Changing a nanobody against a DUF4268 domain-containing protein

The target is the DUF4268 domain-containing protein of Peptoniphilus gorbachii, possibly a single domain of it: MRSVKVSMTLNKSSKEENKYAFDYLYRNKESIENNLGYKLFCNRLDDKKVSTIDVAIENINSRDKSNWEKIAKFHAEMSDAFYKEFVPRLREFQDK

The starting binder is a nanobody, numbered like the target straight along its chain: EVQLVESGGGLVQAGGSLRLSCVASGITFGLFTMAWYRQPPGNERDWVATINFFGGLYADSVKGRFTVSRDNAKNTLYLQMNSLEPEDTATYYCWDRRRDIWGQGTLVTVSS

A model of the two together, with the target as the first chain:
């Protein structure tokens, strides 16, 4: 395996709610990508209750110790980014 | 307490080159996401380029002409701008995503 991935899962109790939230975030896909410098892989998963939004770093081997600092910083940045890019947009969605 | 200061703007003829710098004080960039935005006269602020630990991402209008880079030892973000066009005329801003802070901007004017 030559990639590292982080996923945000939209997993509220209602399938309909998850798809509406996904579609709201999807409208902002390019803006989020521009702010982060990473591409988003947005999976609506119409046949499932959940939807996911993934970020991956390709061509990086997580078993290679020389990559561990890079991978740790990627996870830290993604944790911060989910809080700053996704949470505010989800709050806007919930309010109206 | 934390400041970003852009420099390197000026007047340049079309086809020319310029390198912008953004120096940070009170922080260490730490290889986290930084970006360049620009605001053309009378227009909204537009995204230009973003750098993170793994590389850069560029707006289509600048791809192949601009390069974002950084020197963490100097706390400095760079934007190398080549093959400049009059449409590149704008005030250029650097942005620290994590801290949500902006510099004051540096004006670039490209004459035909």
């Amino acid at each position: 395996m030559r990639s590292v991935k982080v996923s945000m899962t939209l997993n509220k109790s209602s399938k309909e709610e998850n798809k509406y939230a996904f579609d709201y975030l999807y409208r902002n896909k390019e803006s989020i990508e521009n702010n982060l410098g990473y591409k988003l892989f947005c999976n609506r998963l119409d046949d499932k209750k959940v939807s996911t939004i993934d970020v991956a770093i390709e061509n990086i081997n997580s078993r290679d110790k020389s990559n561990w600092e890079k991978i740790a910083k990627f996870h830290a940045e993604m944790s911060d980014a989910f809080y700053k890019e996704f949470v505010p947009r989800l709050r806007e969605f919930q309010d109206k | 307490e934390v400041q970003l200061v852009e420099s390197g703007g000026g007047l340049v003829q079309a086809g020319g080159s310029l390198r912008l710098s953004c120096v940070a004080s009170g922080i260490t960039f730490g290889l986290f996401t930084m970006a360049w935005y620009r605001q053309p006269p009378g227009n909204e602020r537009d995204w230009v380029a973003t750098i993170n630990f793994f590389g850069g991402l560029y707006a289509d209008s600048v791809k192949g002409r601009f390069t974002v880079s950084r020197d963490n030892a100097k706390n400095t973000l760079y934007l190398q701008m080549n093959s400049l066009e009059p449409e590149d005329t704008a005030t250029y801003y650097c942005w620290d995503r994590r801290r949500d802070i902006w510099g004051q901007g540096t004006l670039v004017t490209v004459s035909s």

Every structure and outcome here is a prediction from computed models of the two proteins together, not a measurement.

1. Problem: The starting binder takes three changes: phenylalanine 32 to tyrosine in CDR1, and asparagine 52 to aspartate and phenylalanine 54 to methionine in CDR2. Phe32 rests on the target's Glu77, while Asn52 hydrogen-bonds to the target's Gly37 backbone and lies against Tyr38. Phe54 nestles among the target's Tyr38, Ile57, Ile60, Lys70 and Phe74. How does the variant compare? Solution: It ranks lower, so the start remains the running best. The complex cannot be modelled reliably, and no single change can be blamed, though aspartate lacks asparagine's side-chain hydrogen-bond donor.

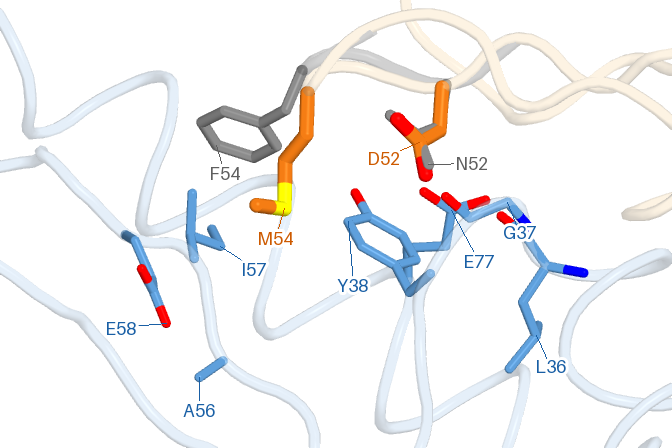
Phenylalanine 54 to methionine and asparagine 52 to aspartate, laid onto the earlier pose near target Gly37, Tyr38 and Ile57, with old side chains gray, new ones orange and target residues blue. Dashes in these pictures mark polar contacts in a single prediction; the description keeps to bonds found in a majority of the models.

2. Problem: Leu31 in CDR1 only grazes the target's helical Lys73, and Phe53 in CDR2 leans on target Lys70. What follows from leucine 31 to aspartate with phenylalanine 53 to valine? Solution: The modelled interaction gets stronger, and this becomes the running best. Asp31 forms a salt bridge with Lys73, while Val53 touches target Phe74 as well as Lys70. Charge pairing and a snugger fit are both plausible reasons, which this round cannot separate.

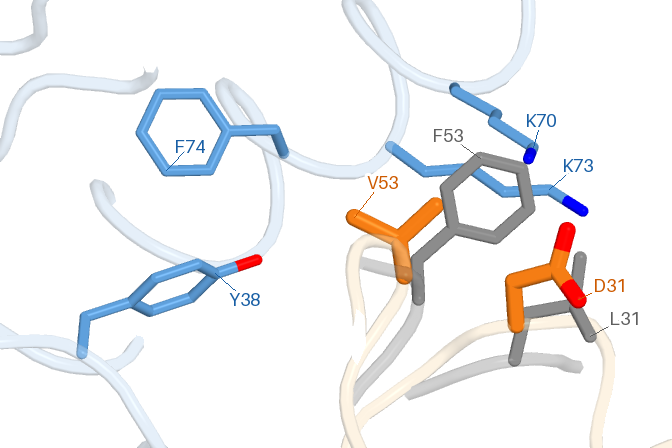
Phenylalanine 53 to valine and leucine 31 to aspartate, with target Lys70, Lys73 and Phe74.

3. Problem: Asn52 now hydrogen-bonds to the target's Tyr38 and to the backbone of Leu36 and Gly37. Phe54 occupies its largely hydrophobic pocket, and the backbone of Arg98 in CDR3 bonds to target Lys84. What do asparagine 52 to threonine, phenylalanine 54 to tyrosine and arginine 98 to glutamine do together? Solution: The variant scores far below the running best, with no dependable binding arrangement. Threonine may be too short for asparagine's bonds, or tyrosine's hydroxyl may suit the pocket poorly.

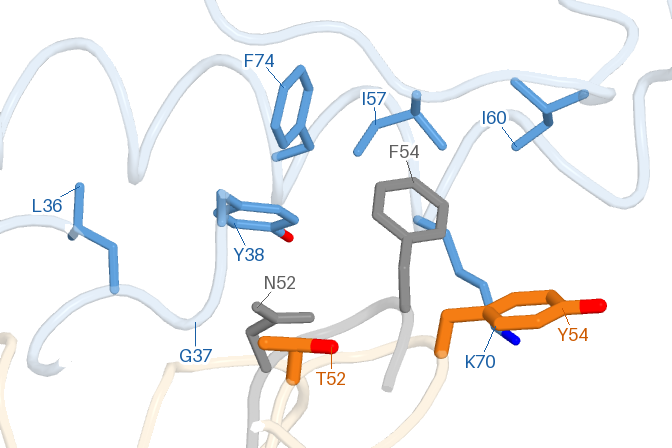
Phenylalanine 54 to tyrosine and asparagine 52 to threonine, overlaid on the earlier pose by target Gly37, Tyr38 and Phe74.

4. Problem: Phe54 sits in the same pocket. Arg97 in CDR3 forms salt bridges with the target's Glu77 and Asp80, touches Ala81 and lies near the like-charged Lys84. What is the effect of phenylalanine 54 to lysine plus arginine 97 to leucine? Solution: The predicted effect is strongly negative, and the nanobody's placement becomes uncertain. Either change could be responsible, since one puts a charge among hydrophobic groups and the other removes the partner of the target's acids.

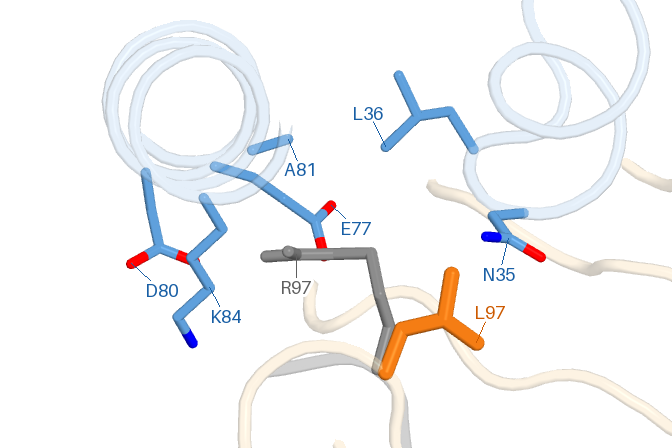
Arginine 97 to leucine, superimposed on the earlier pose beside target Glu77, Asp80 and Lys84.

5. Problem: Thr50 in CDR2 hydrogen-bonds to the backbone of the target's Asn34 and sits against Gly37, where a helix gives way to a loop. How does threonine 50 to methionine fare? Solution: It ranks much lower and yields no trustworthy complex. Methionine has no hydroxyl to make that bond, and is probably too long for a spot so near the target's main chain.

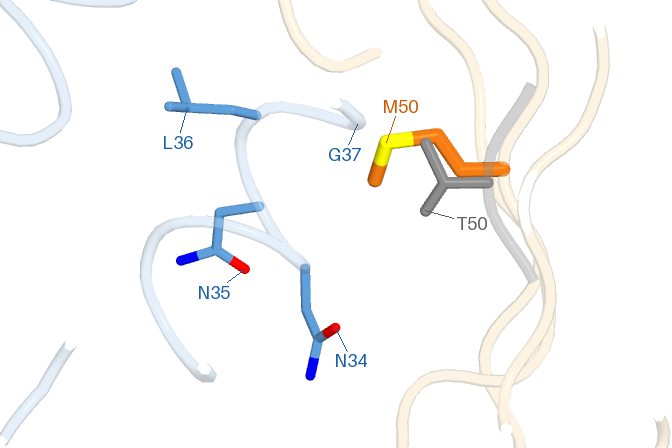
Threonine 50 to methionine, with target Asn34, Leu36 and Gly37.

6. Problem: The binder's Phe32 lies across Lys73 and Glu77 of a target helix. What happens on changing phenylalanine 32 to asparagine? Solution: The change is predicted to impair binding. Asn32 merely brushes Glu77, although the binder's Val53 picks up contact with Lys73. Charged residues have hydrocarbon stems, and a broad ring probably covers these better than a small amide can.

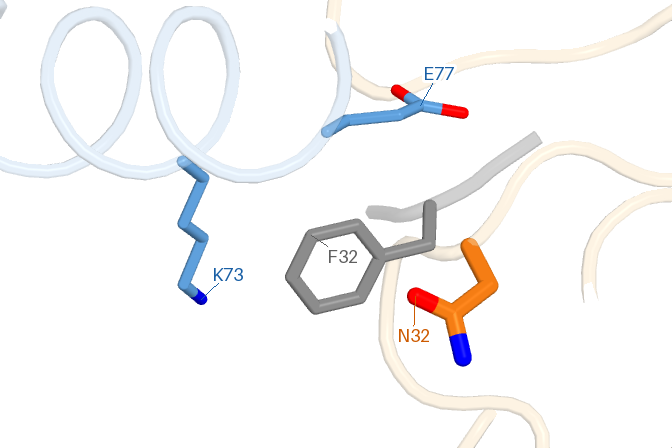
Phenylalanine 32 to asparagine, with target Lys73 and Glu77.

7. Problem: Asn52 bonds to the target's Leu36 and Gly37 backbone and to Tyr38. Where does asparagine 52 to arginine rank? Solution: Far lower than the running best, and the model finds no convincing way to dock it. Arginine can donate hydrogen bonds, but its length probably prevents it from doing so at such close range.

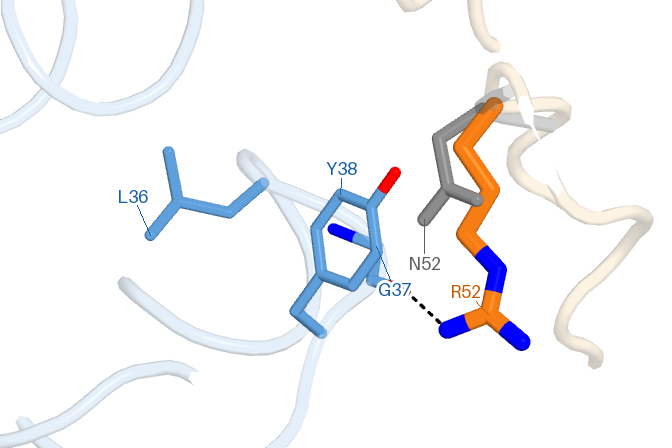
Asparagine 52 to arginine, with target Leu36, Gly37 and Tyr38.

8. Problem: The binder's Leu57 in CDR2 touches the target's Gly37. What does leucine 57 to lysine do? Solution: It scores above the running best and replaces it. Lys57 keeps the Gly37 contact and extends to target Glu33, while Val53 gains contact with target Lys73. A long, positive side chain plausibly suits this acidic neighbour, though no salt bridge appears.

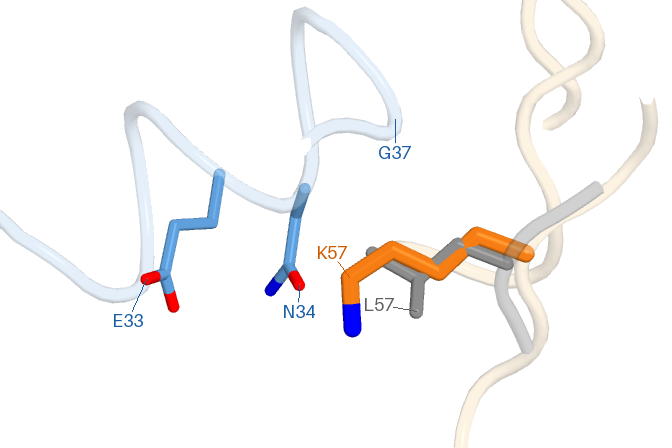
Leucine 57 to lysine, with target Glu33, Asn34 and Gly37.

9. Problem: In the running best, Asn52 bonds to the target's Leu36 and Gly37 backbone and rests against Tyr38. How does asparagine 52 to phenylalanine compare? Solution: The modelled interaction gets much weaker, with no settled position for the binder. A ring might stack on Tyr38, but it is bulky and cannot supply the hydrogen bonds, which likely matters more.

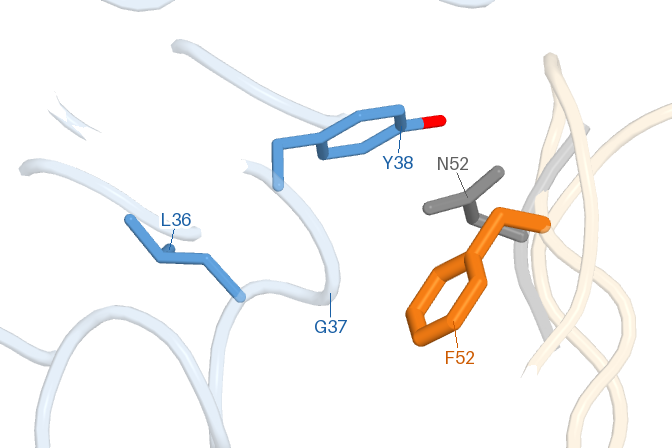
Asparagine 52 to phenylalanine, with target Leu36, Gly37 and Tyr38.

10. Problem: Asp31 pairs with target Lys73. The binder's Thr33 in CDR1 touches target Leu36 and hydrogen-bonds to Glu77 through both side chain and backbone, while Arg97 bridges to Glu77 and Asp80. What comes of aspartate 31 to tryptophan, threonine 33 to glutamate and arginine 97 to phenylalanine? Solution: The trio is predicted to impair binding severely, and its docking is unreliable. It removes salt-bridge partners and brings an acid toward Glu77, so lost charge matching is a likely cause, with each change's share unknown.

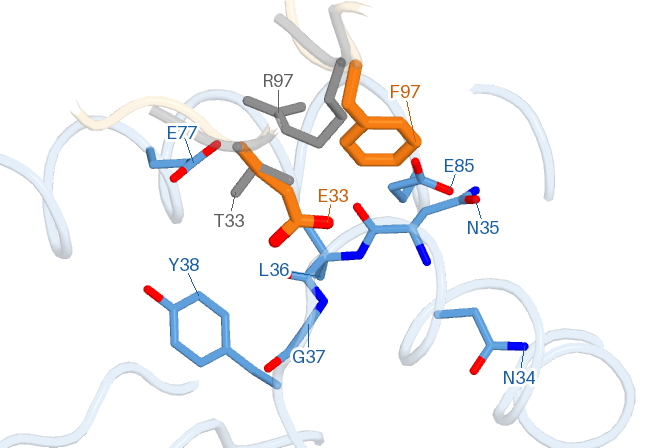
Arginine 97 to phenylalanine and threonine 33 to glutamate, set onto the earlier pose near target Leu36 and Glu77.

11. Problem: The binder's Phe32 and Thr33 both meet target Glu77, and Phe54 fills its pocket. What is the result of phenylalanine 32 to aspartate, threonine 33 to asparagine and phenylalanine 54 to isoleucine? Solution: The design ranks far lower. Asp32 makes no lasting contact, and Arg97 loses its salt bridge with Glu77. Asn33 still bonds to Glu77, but Ile54 reaches only target Tyr38 and Ile57. An underfilled pocket and an acid near Glu77 may both contribute.

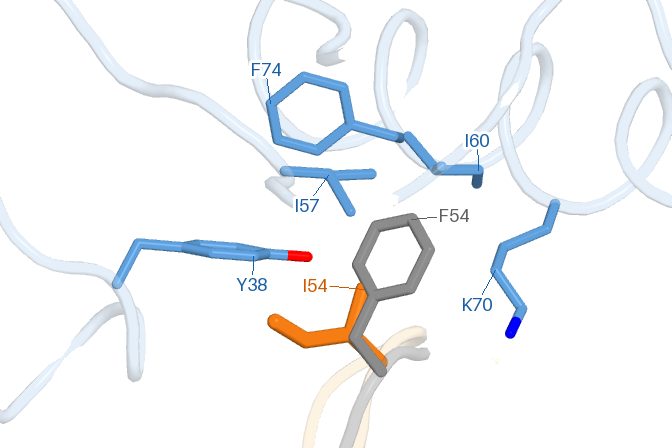
Phenylalanine 54 to isoleucine, with target Tyr38, Ile57, Ile60, Lys70 and Phe74.

12. Problem: Asn52 holds the target's Leu36 and Gly37 backbone by hydrogen bonds. How does asparagine 52 to methionine score? Solution: Far below the running best. Met52 lies against target Gly37 and Tyr38 without those bonds, and the binder's Thr33 and Arg97 lose touch with Leu36. Phe54 gains a backbone bond to Tyr38 and contact with target Ile71, but such gains apparently cannot replace a well-fitted amide.

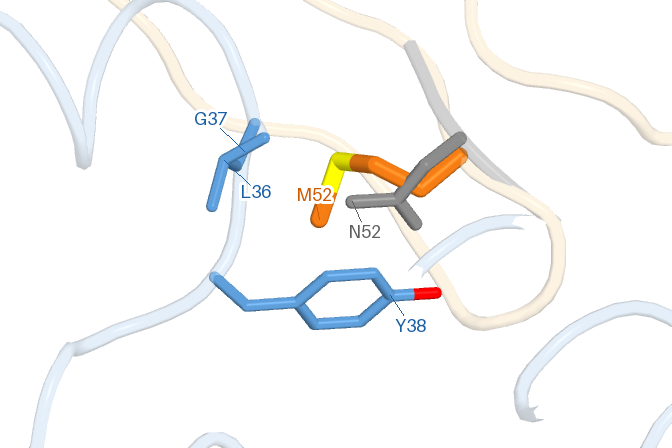
Asparagine 52 to methionine, with target Leu36, Gly37 and Tyr38.

13. Problem: In CDR1, Thr28 and Phe29 make no consistent target contact, while Phe32 rests on target Glu77. What is the effect of threonine 28 to leucine, phenylalanine 29 to valine and phenylalanine 32 to tryptophan? Solution: The predicted effect is positive, and all three enter the running best. Trp32 spans target Lys73 and Glu77, while Leu28 and Val29 stay out of contact. Arg97 leaves target Ala81 and nears Lys84. The wider ring may cover the helix better, but the other changes could help by shaping the loop.

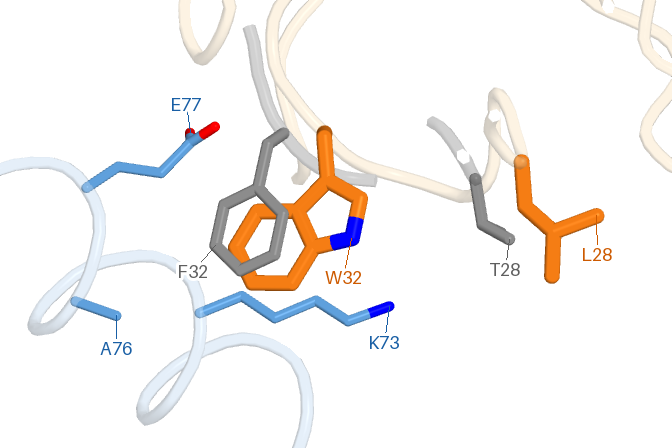
Phenylalanine 32 to tryptophan and threonine 28 to leucine, with target Lys73, Ala76 and Glu77.

14. Problem: The binder's Val53 sits against target Lys70. What does valine 53 to tryptophan bring? Solution: The modelled interaction gets far weaker. Trp53 still touches Lys70, and the binder's Lys57 regains contact with target Glu33, so the contacts do not explain the drop. Crowding is possible, consistent with valine replacing phenylalanine here in round 2.

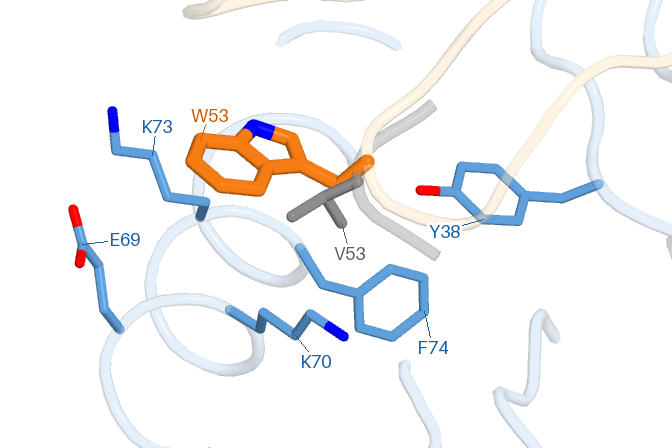
Valine 53 to tryptophan, with target Tyr38, Lys70, Lys73 and Phe74.

15. Problem: With CDR1 remodelled, Asn52 still bonds to the target's Leu36 and Gly37 backbone and touches Tyr38. How does asparagine 52 to phenylalanine fare in this setting? Solution: It again ranks far lower, with no credible docked structure. The apparent need for a compact hydrogen-bond donor here survives the changes in the neighbouring loop.

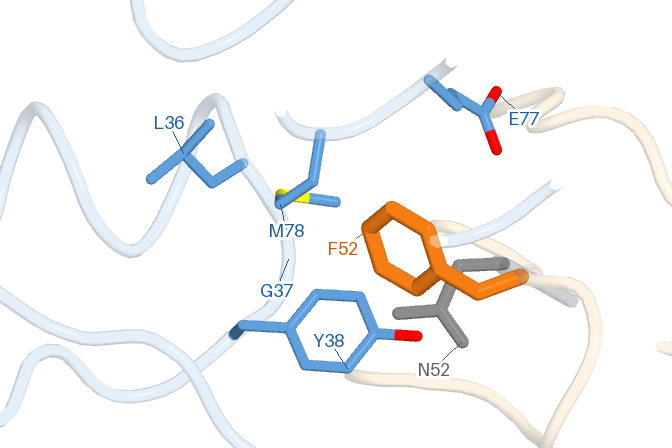
Asparagine 52 to phenylalanine, with target Leu36, Gly37, Tyr38 and Glu77.

16. Problem: Thr50 bonds to the target's Asn34 backbone, and Arg97 pairs with target Glu77 and Asp80. What follows from threonine 50 to tyrosine with arginine 97 to methionine? Solution: The pair scores far below the running best, and how it would bind is unresolved. Tyrosine has a hydroxyl, but on a much larger frame that may crowd the target, and methionine cannot form salt bridges. Either could account for the result.

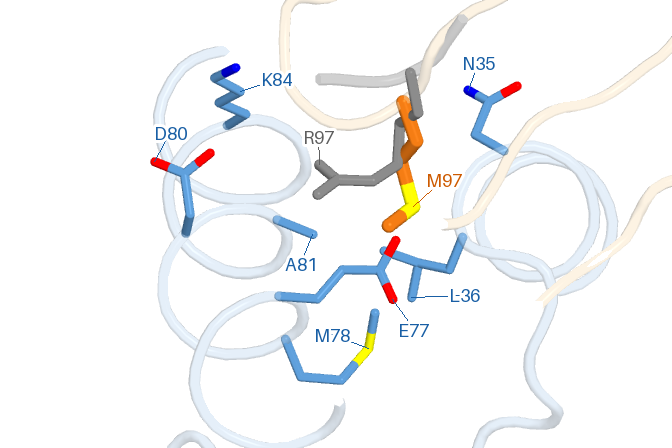
Arginine 97 to methionine, with target Glu77, Asp80, Ala81 and Lys84.

17. Problem: Arg97 bridges to the target's Glu77 and Asp80 while lying near the positive Lys84. What does arginine 97 to histidine do by itself? Solution: It is predicted to impair binding greatly. His97 touches target Asn35, Leu36 and Ala81 and hydrogen-bonds to Glu85, but the salt bridges are gone. Histidine is shorter and mostly uncharged, so arginine's reach and charge seem to outweigh any repulsion from Lys84.

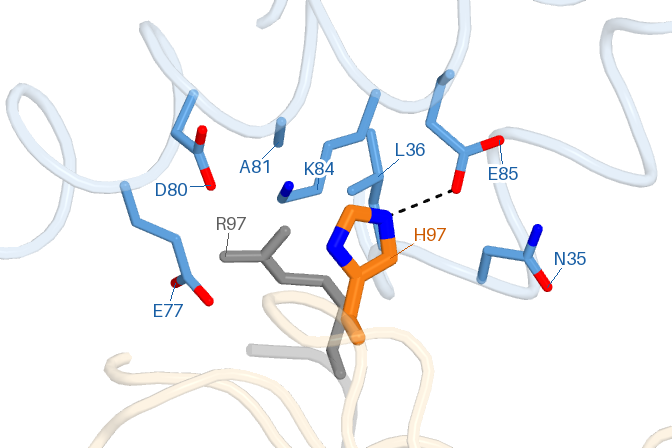
Arginine 97 to histidine, with target Glu77, Asp80, Ala81 and Glu85.

18. Problem: Asp31 forms a salt bridge with target Lys73. What happens with aspartate 31 to leucine, the starting residue? Solution: The variant ranks lower. Leu31 hardly reaches Lys73, and the binder's Trp32 loses contact with it too. This isolates one change from round 2 and suggests that the charge pair contributes in its own right, perhaps also holding Lys73 against the ring.

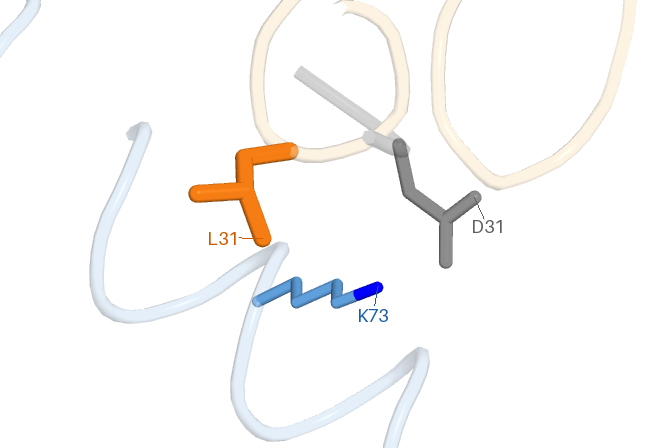
Aspartate 31 to leucine beside target Lys73, with the old binder laid onto the new pose.

19. Problem: Gly56 in CDR2 has no persistent contact with the target. What is the effect of glycine 56 to threonine? Solution: The change is predicted to improve binding and joins the running best. Thr56 makes no stable contact either, but Phe54 now reaches target Ile71, and the binder's Lys57 hydrogen-bonds to target Asn34. Replacing flexible glycine may steady the loop and position its neighbours.

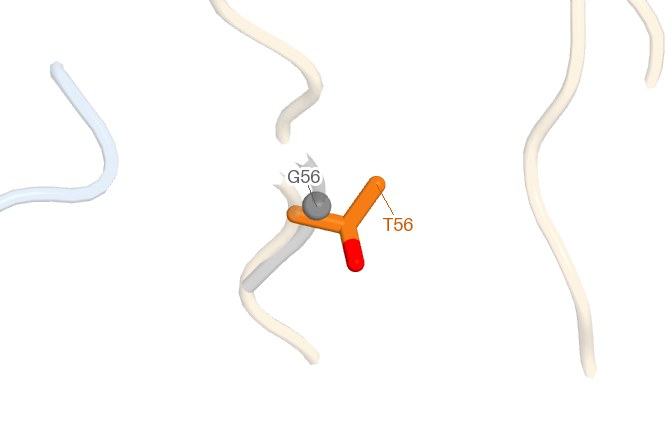
Glycine 56 to threonine, with no target residue near enough to be drawn.

The best design overall comes from round 19. It carries Leu28, Val29, Asp31, Trp32, Val53, Thr56 and Lys57, ranks far higher than the start and has a confidently predicted interface. Its sequence is: EVQLVESGGGLVQAGGSLRLSCVASGILVGDWTMAWYRQPPGNERDWVATINVFGTKYADSVKGRFTVSRDNAKNTLYLQMNSLEPEDTATYYCWDRRRDIWGQGTLVTVSS

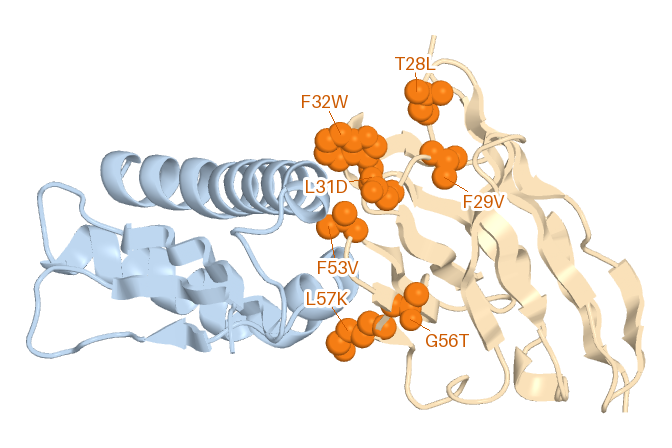
The whole final complex, with the target pale blue, the binder pale orange and side chains that differ from the start as orange spheres.

Against the target's stretch from Asn34 to Tyr38, the predictions favor compact hydrogen-bonding side chains at the binder's Thr50 and Asn52, with Lys57 alongside. The binder's Tyr37, Trp47 and Trp95 also meet target Asn34 or Asn35, but were never varied. The pocket around target Tyr38, Ile57, Ile60, Ile71 and Phe74 appears to suit Phe54, although its replacements all came with other changes. Beside it, the models prefer a small Val53 to tryptophan, and Thr56 to glycine.

Along the target's charged helix, the predictions favor an acid at binder position 31 for Lys73, a broad aromatic ring at 32 over Lys73 and Glu77, and the retained Thr33 bonding to Glu77. They also favor arginine at 97, which in the final model keeps its salt bridge to Asp80 but not to Glu77. They argue against bulk at 50, 52 or 53, losing the amide at 52, a small polar residue at 32, and removing the charge at 31 or 97.